# Designing a minibinder against 2-amino-4-hydroxy-6-hydroxymethyldihydropteridine pyrophosphokinase

Target sequence: MSPNRSWRHAILGLGGNLGDPRRSMAEALRALDARSDCRVVAVSRLYRTPPWGKTDQDWFFNACAEVETTLDPEALLAACLDIERAMKRVRMERWGPRTIDIDLLTFGDLNRASATLTLPHPRMTERGFVLKPLADFAADLAVEGRTVIEWLGRADVTGIEVADESVEWWRAEE

Starting binder: PTKEQVISHMRNLGNEPRYQKVETLEDALKVLEEMLEEANVYPVKGYSKEELEEFIADVEELIAKQ

Co-folded model of the target and the binder:
């Protein structure tokens, strides 16, 4: 913990299925890490899930990350939304392809219930595609009275598989 | 937007059956209305409530033209 700033920890969920999701998610994490007010501390392996019902859709990719930040939760959410919007290089139509989603899952131990933000994320405990990558680095994290690994045991993880065994998939090649 | 663009967009929103099962504009409208209600407590797929209301209006217009 930096003695000169109140650095707090937050957990993010990332996902995408269009274009090159691995690249987009990696670029998003690098963008967060490049900020003066954020640092990426841990990243899960990269996971993928086949599309439901149709074979011509792209696979869904998911990962989780832990960041340190001096931002408050609303400002961190806004920074994540800005990154999402920047990843949509040409936003010609409201219904155009989406490249990436970034969700704020937890912010320290904070329970927040404002008109625009609920923390912990209201649906994270139901989502196998969030819980499975999150367990890579936060299996013992308690959320709403159970640990991540306990919630994972209750969730549907059908079809979710590791897409990259490395936790370094998000870093730029050197 | 076209009907096909709307349906394709909705099916690719996320790793959840409600998105992936969208086949009609009426399906899309139902999911968007659920998302709008959820947005009262957390942004859904990065959309503001205003953006979801605009999506709903677009879909309602397309349904009216069927």
């Amino acid at each position: 913990m930096s003695p000169n700033r109140s650095w707090r920890h937050a957990i993010l969920g990332l996902g995408g299925n269009l274009g090159d999701p691995r690249r987009s998610m990696a670029e998003a994490l690098r963008a967060l890490d490049a900020r003066s007010d954020c640092r990426v501390v841990a990243v899960s392996r990269l996971y993928r899930t086949p599309p439901w019902g149709k074979t011509d859709q792209d696979w869904f990719f998911n990962a989780c990350a832990e960041v340190e930040t001096t931002l408050d939760p609303e400002a961190l959410l806004a920074a994540c939304l800005d990154i999402e919007r920047a990843m949509k290089r040409v936003r010609m139509e409201r219904w155009g392809p989406r490249t990436i989603d970034i969700d704020l899952l937890t912010f320290g131990d904070l329970n927040r219930a404002s008109a625009t933000l609920t923390l912990p994320h209201p649906r994270m405990t139901e989502r196998g595609f969030v819980l499975k990558p999150l367990a890579d680095f936060a299996a013992d994290l308690a959320v709403e009275g159970r640990t991540v690994i306990e919630w994972l045991g209750r969730a549907d993880v059908t079809g979710i598989e590791v897409a990259d065994e490395s936790v370094e998939w998000w870093r730029a090649e050197e | 937007p076209t009907k096909e663009q709307v349906i394709s967009h909705m099916r690719n929103l996320g790793n959840e059956p409600r998105y992936q099962k969208v086949e009609t504009l009426e399906d899309a409208l139902k999911v968007l209305e659920e998302m709008l209600e959820e947005a009262n407590v957390y942004p859904v797929k990065g959309y503001s409530k205003e953006e979801l209301e605009e999506f709903i209006a677009d879909v309602e217009e397309l349904i009216a033209k069927q």

All structures and binding outcomes here are computed predictions, not measurements.

## Helix 1, the following loop and helix 4

Problem: In the binder's first helix, Val6 rests on target Trp95, while Leu13 grazes target Arg98 and Asp101. How does p.Val6Leu with p.Leu13Arg compare with the starting design on predicted binding?

Solution: It falls behind. Leu6 only brushes Trp95, and Arg13 brings a positive charge near Arg98. Looser packing or repulsion could be responsible.

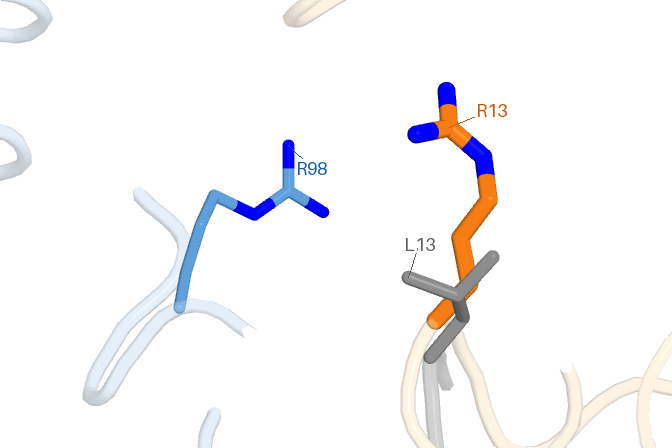
The p.Leu13Arg swap beside target Arg98, with the old side chain gray, the new one orange and the target blue. The close-ups each come from a single predicted structure, whose polar contacts are dashed; the description keeps to bonds found in a majority of the models.

Problem: Binder loop residue Glu16 forms a salt bridge with target Arg127 and lies against target Phe129. Is p.Glu16Thr predicted to at least match the working design, the best so far?

Solution: No, it falls short, and no reliable binding arrangement emerges. Threonine lacks the charge that pairs with Arg127, a plausible cause.

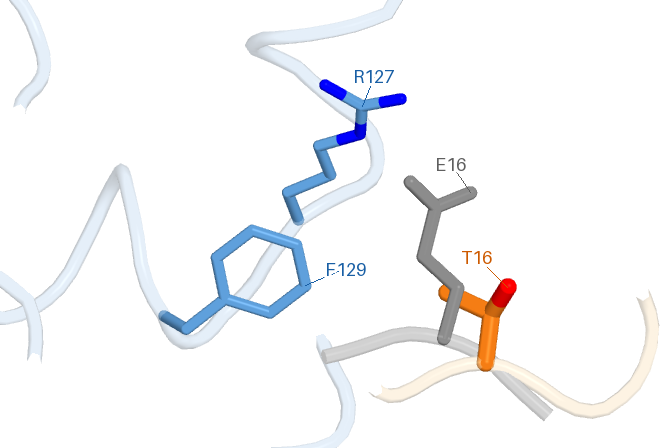
The p.Glu16Thr swap with target Arg127 and Phe129.

Problem: What is the expected outcome of p.Glu16Tyr, which puts an aromatic ring beside those same target residues?

Solution: Probably diminished binding, again without a trustworthy placement. Small and large neutral replacements both lose ground, suggesting that charge matters here.

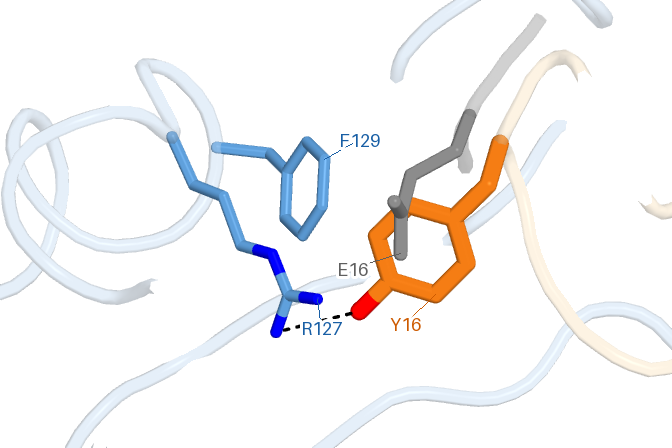
The p.Glu16Tyr swap with target Arg127 and Phe129.

Problem: In binder helix 4, Asp58 hydrogen-bonds to target Trp95 and leans against it. Weaker or stronger: the binder with p.Asp58Pro?

Solution: Neither, by prediction. Pro58 makes no lasting target contact, so the aspartate's interactions appear dispensable. The starting design stays.

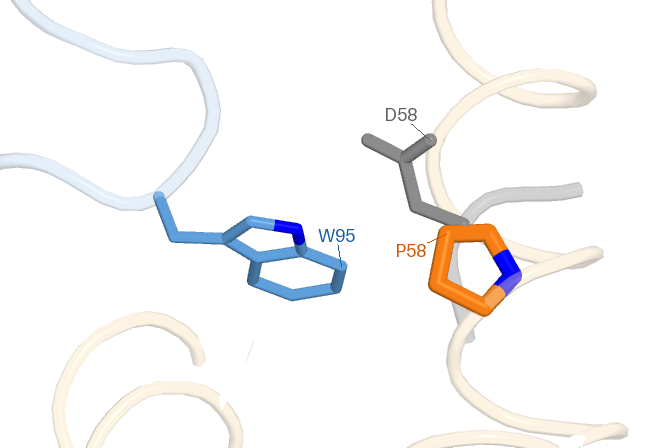
The p.Asp58Pro swap with target Trp95.

## Helices 2 to 4 and the first loop

Problem: Binder Pro17, in helix 2, has no consistent target contact, and Phe55, in helix 4, lies against target Arg94 and Trp95. How does p.Pro17Ala with p.Phe55Met stack up?

Solution: It is predicted to come out ahead and becomes the working design. Ala17 meets target Trp52, Met55 keeps the phenylalanine's partners, and binder Glu16 gains a salt bridge with target Arg123. Compact alanine and flexible methionine may each fit better, but their contributions cannot be separated.

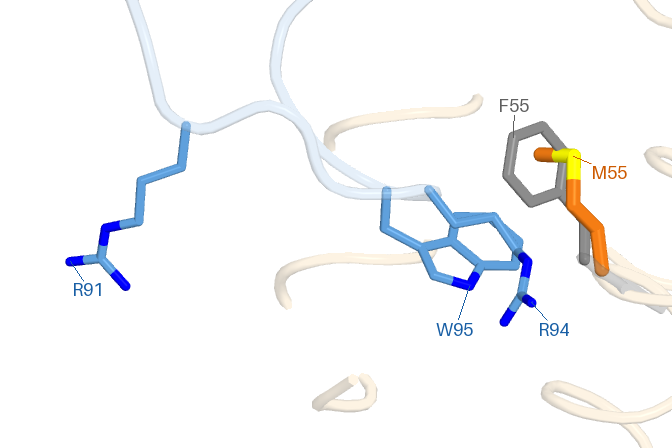
The p.Phe55Met swap with target Arg91, Arg94 and Trp95.

Problem: Glu38, in binder helix 3, now only skims target Arg123. Does p.Glu38Val hold the working design's predicted level?

Solution: No, it drops below. Val38 also skims Arg123, but the binder shifts, and despite new contacts elsewhere, helix 1 loses hydrogen bonds to target Trp95 and Gln57. Glutamate may help orient the binder, although the local contacts do not explain the loss.

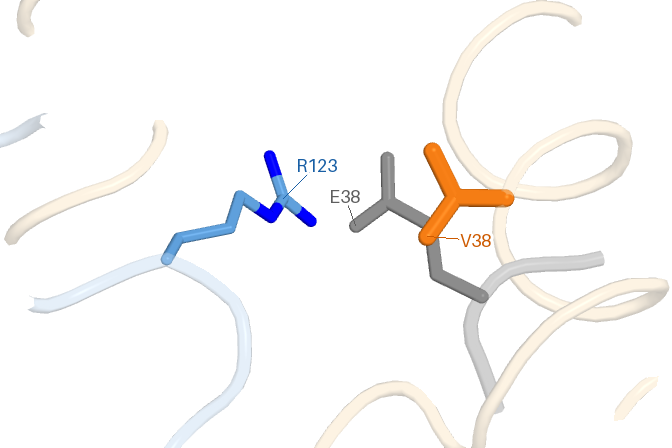
The p.Glu38Val swap with target Arg123.

Problem: Binder loop residue Asn15 hydrogen-bonds to target Thr49 and nestles against it, Phe60 and Phe129. What is expected of p.Asn15Pro?

Solution: Probably much improved binding, and the swap is kept. Pro15 gives up the hydrogen bond but retains the packing, while binder Glu16 settles against target Arg127 and releases Arg123. A nonpolar ring likely suits this aromatic patch and may stiffen the loop.

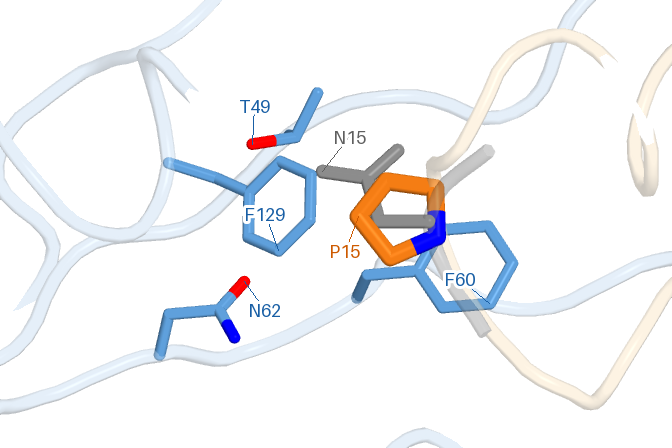
The p.Asn15Pro swap with target Thr49, Phe60, Asn62 and Phe129.

## Around the target's tryptophans and arginines

Problem: His9, in binder helix 1, hydrogen-bonds to the backbone of target Trp95 and Gly96 and contacts Trp95 and Arg98. Binder Glu16 still pairs with target Arg127. Is the binder weaker or stronger with p.His9Phe and p.Glu16Asp?

Solution: Neither in the prediction, so neither swap is adopted. Phe9 keeps the packing without the hydrogen bonds, and Asp16 keeps the salt bridge. Each seems to preserve what matters.

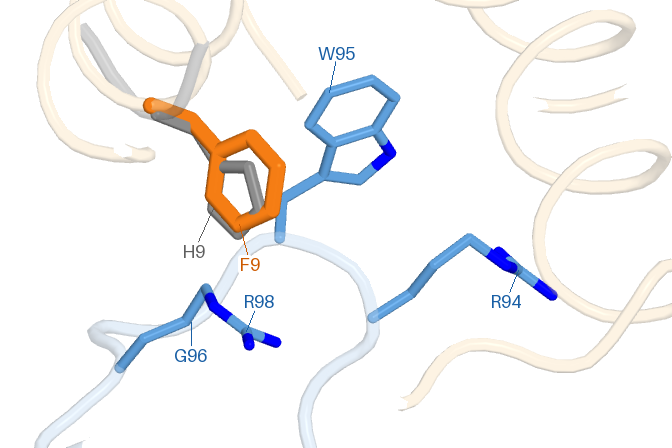
The p.His9Phe swap with target Arg94, Trp95, Gly96 and Arg98.

Problem: In binder helix 1, Arg11 hydrogen-bonds to target Gln57 and the Trp52 backbone. Its neighbor Asn12 bonds to target Asn17 and Gln57 and touches Leu18. Where does p.Arg11Gln with p.Asn12Lys stand?

Solution: Far behind in predicted binding, with no dependable bound arrangement. This polar network probably needs particular side-chain lengths and bonding groups, though either swap could be the culprit.

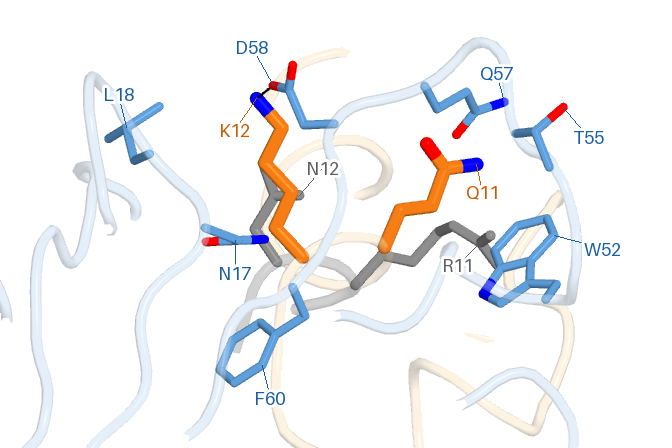
The p.Arg11Gln and p.Asn12Lys swaps with target Asn17, Leu18, Trp52, Gln57 and nearby residues.

Problem: Does p.His9Phe alone, replacing the histidine against target Trp95 and Arg98, at least equal the working design?

Solution: Yes, it is predicted to match it, but is not carried forward. Phe9 touches both residues, and binder Tyr47 gains a hydrogen bond to Arg98. Ring packing may matter more than histidine's polarity.

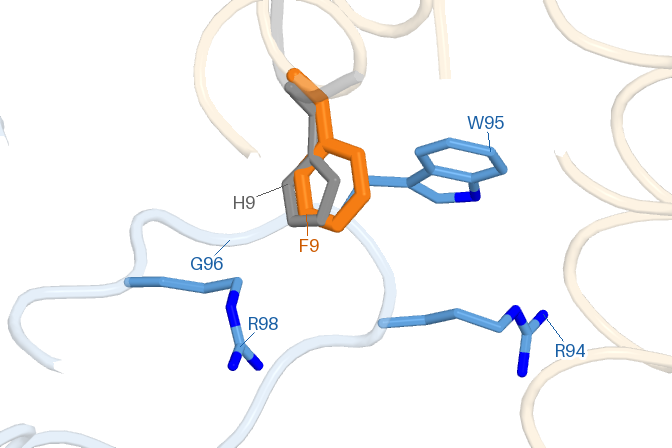
The lone p.His9Phe swap with target Arg94, Trp95, Gly96 and Arg98.

Problem: Binder Ala17 sits against target Trp52. What is the expected outcome of p.Ala17Met?

Solution: Probably greatly diminished binding. Met17 hardly reaches Trp52, and binder Arg11 trades its side-chain hydrogen bonds to Trp52 and Gln57 for simple packing. The longer side chain may not fit, disturbing the neighboring network.

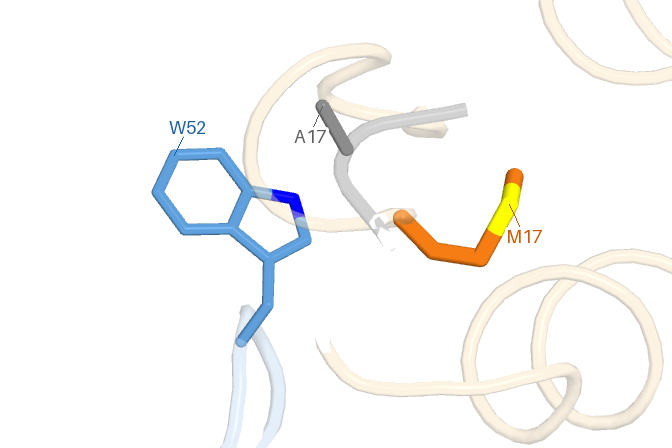
The p.Ala17Met swap with target Trp52.

Problem: Pro43, in the loop after binder helix 3, touches target Leu77, while binder His9 lies against target Trp95 and Arg98. Does p.His9Phe with p.Pro43Gln weaken or strengthen binding?

Solution: Neither is predicted, and the working design stays. Phe9 packs as before, Gln43 touches target Leu81 instead of Leu77, and binder Tyr42 loses contact with target Leu104 and Leu117. Gains and losses may cancel.

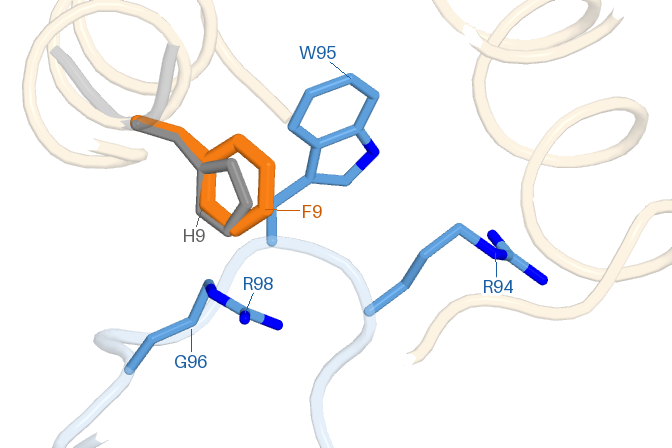
The p.His9Phe swap in this variant, with target Arg94, Trp95, Gly96 and Arg98.

Problem: How does p.Glu16Asp alone compare, shortening the binder's acid beside target Arg127 and Phe129?

Solution: It is roughly level in predicted binding and is not adopted. Asp16 retains the salt bridge and the Phe129 contact. Given the earlier threonine and tyrosine variants, charge seems more important than length.

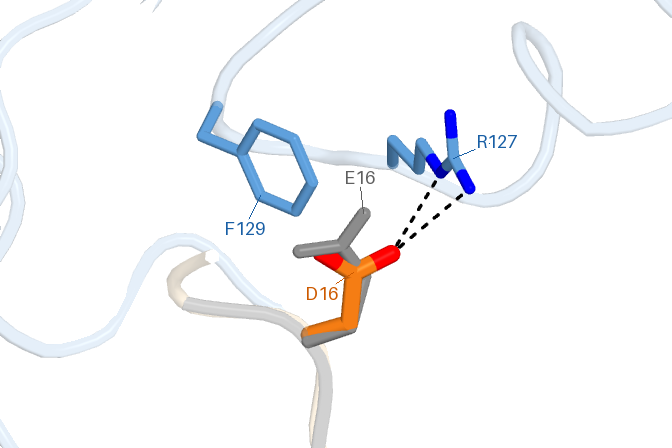
The p.Glu16Asp swap with target Arg127 and Phe129.

Problem: Binder Arg11 bonds to target Trp52 and Gln57, and binder Glu38 now forms a salt bridge with target Arg123. Does p.Arg11Lys with p.Glu38Asn keep up with the working design?

Solution: No, it is predicted to fall far short. Lys11 merely grazes target Gln57 and Phe60, Asn38 finds no stable partner, and binder Val41 loses its bonds to target Thr118. Lysine keeps arginine's charge without its branched bonding group, and asparagine is uncharged, so either could contribute.

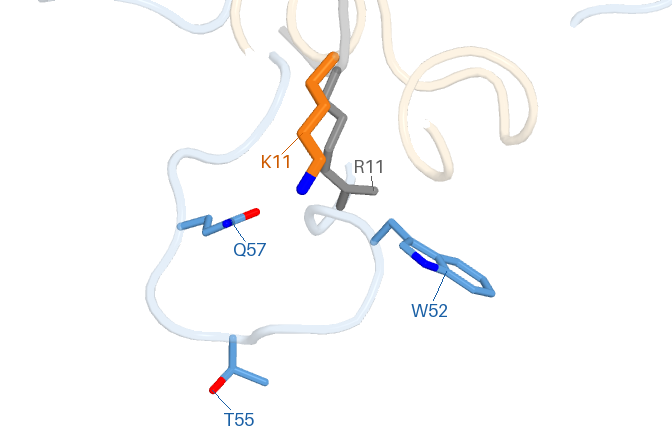
The p.Arg11Lys swap with target Trp52, Thr55 and Gln57.

## The loop after helix 3, and helices 1 and 2

Problem: Binder Pro43 rests on target Leu77. What is expected of p.Pro43Val?

Solution: Probably improved binding, making this the working design. Val43 packs against target Leu81 and forms a backbone hydrogen bond with target Thr116, although binder Tyr42 loses its Leu104 and Leu117 contacts. Proline has no backbone NH to donate. Glutamine has one but showed no such bond, so valine's compact, strand-favoring shape may also help.

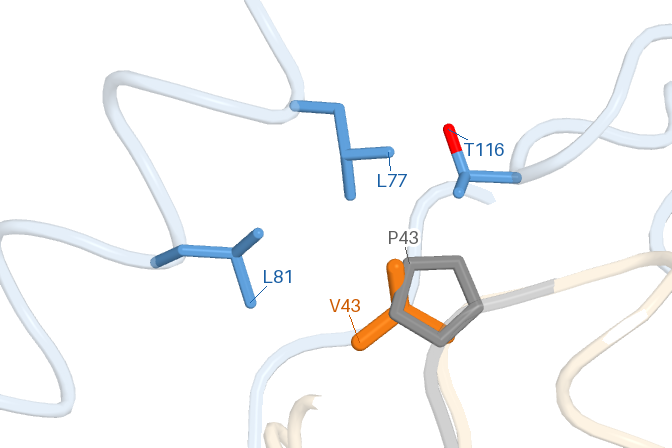
The p.Pro43Val swap with target Leu77, Leu81 and Thr116.

Problem: With Val43 in place, binder His9 still bonds to the backbone of target Trp95 and Gly96. Is p.His9Phe weaker or stronger here?

Solution: Neither, as predicted binding holds level, and His9 stays. Phe9 again lies against target Trp95 and Arg98, while binder Lys45 gains a salt bridge with target Asp101. Either ring apparently serves.

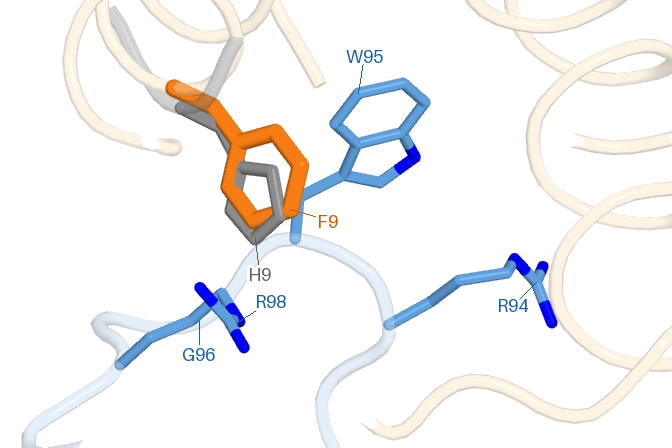
The p.His9Phe swap in the Val43 design, with target Arg94, Trp95, Gly96 and Arg98.

Problem: Arg18, in binder helix 2, makes no persistent target contact. How does p.Arg18Gln measure up?

Solution: About level by prediction, and it is not kept. Gln18 is equally unengaged, suggesting that this position contributes little.

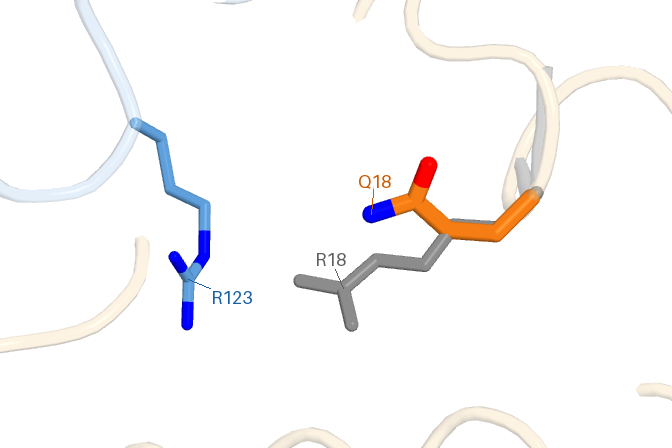
The p.Arg18Gln swap with target Arg123.

Problem: Binder loop residue Lys45 hydrogen-bonds through its backbone to target Arg98. Does p.Lys45Met at least match the working design?

Solution: No, its predicted binding falls short. Met45 keeps that bond but presses a nonpolar side chain against target Asp101, and binder Arg18 ends up near the like charge of target Arg127. Lysine, which pairs with Asp101 in some models, probably suits that acidic neighbor better.

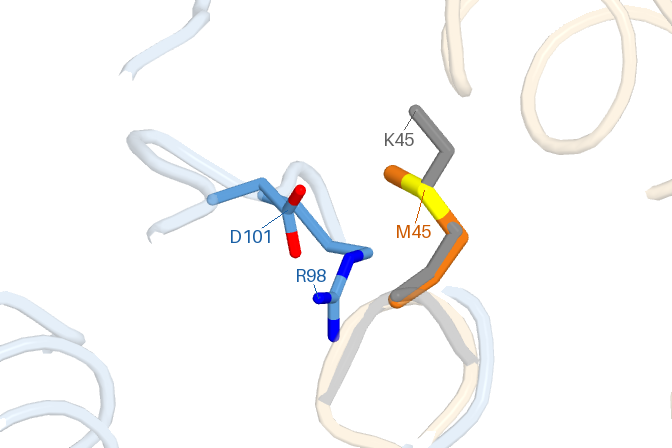
The p.Lys45Met swap with target Arg98 and Asp101.

## What this target wants

The best design carries p.Asn15Pro, p.Pro17Ala, p.Pro43Val and p.Phe55Met, and is predicted to bind far better than the start, with a confidently modelled interface.

Final binder: PTKEQVISHMRNLGPEARYQKVETLEDALKVLEEMLEEANVYVVKGYSKEELEEMIADVEELIAKQ

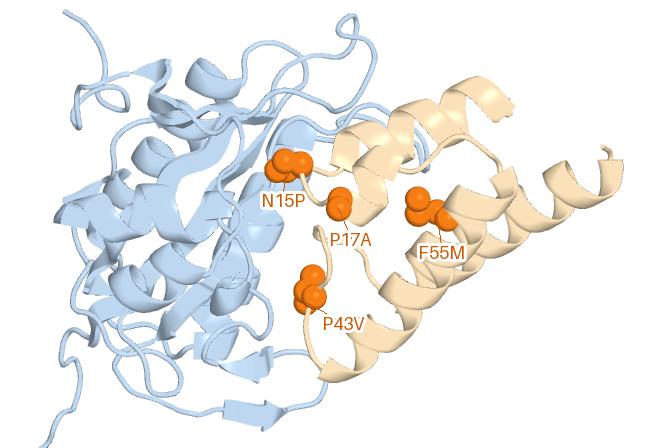
The final complex, with the target pale blue, the binder pale orange and side chains that differ from the start as orange spheres.

The predictions favor proline at binder position 15, against target Phe60 and Phe129, an acid at 16 for target Arg127, and a small residue at 17 beside target Trp52. They favor keeping binder Arg11 and Asn12 bonded to target Gln57, though both were changed only in paired swaps.

Around target Trp95, the models favor packing from binder Val6, Met55 and a ring at 9, either histidine or phenylalanine. Elsewhere they prefer binder Glu38 near target Arg123, Val43 against target Leu81 with its backbone bonded to Thr116, and Lys45 near target Asp101. Binder positions 18 and 58 tolerate the swaps tried.

The predictions argue against neutral residues at binder positions 16, 38 and 45, extra bulk at 17 and, less certainly, a positive charge at 13 beside target Arg98.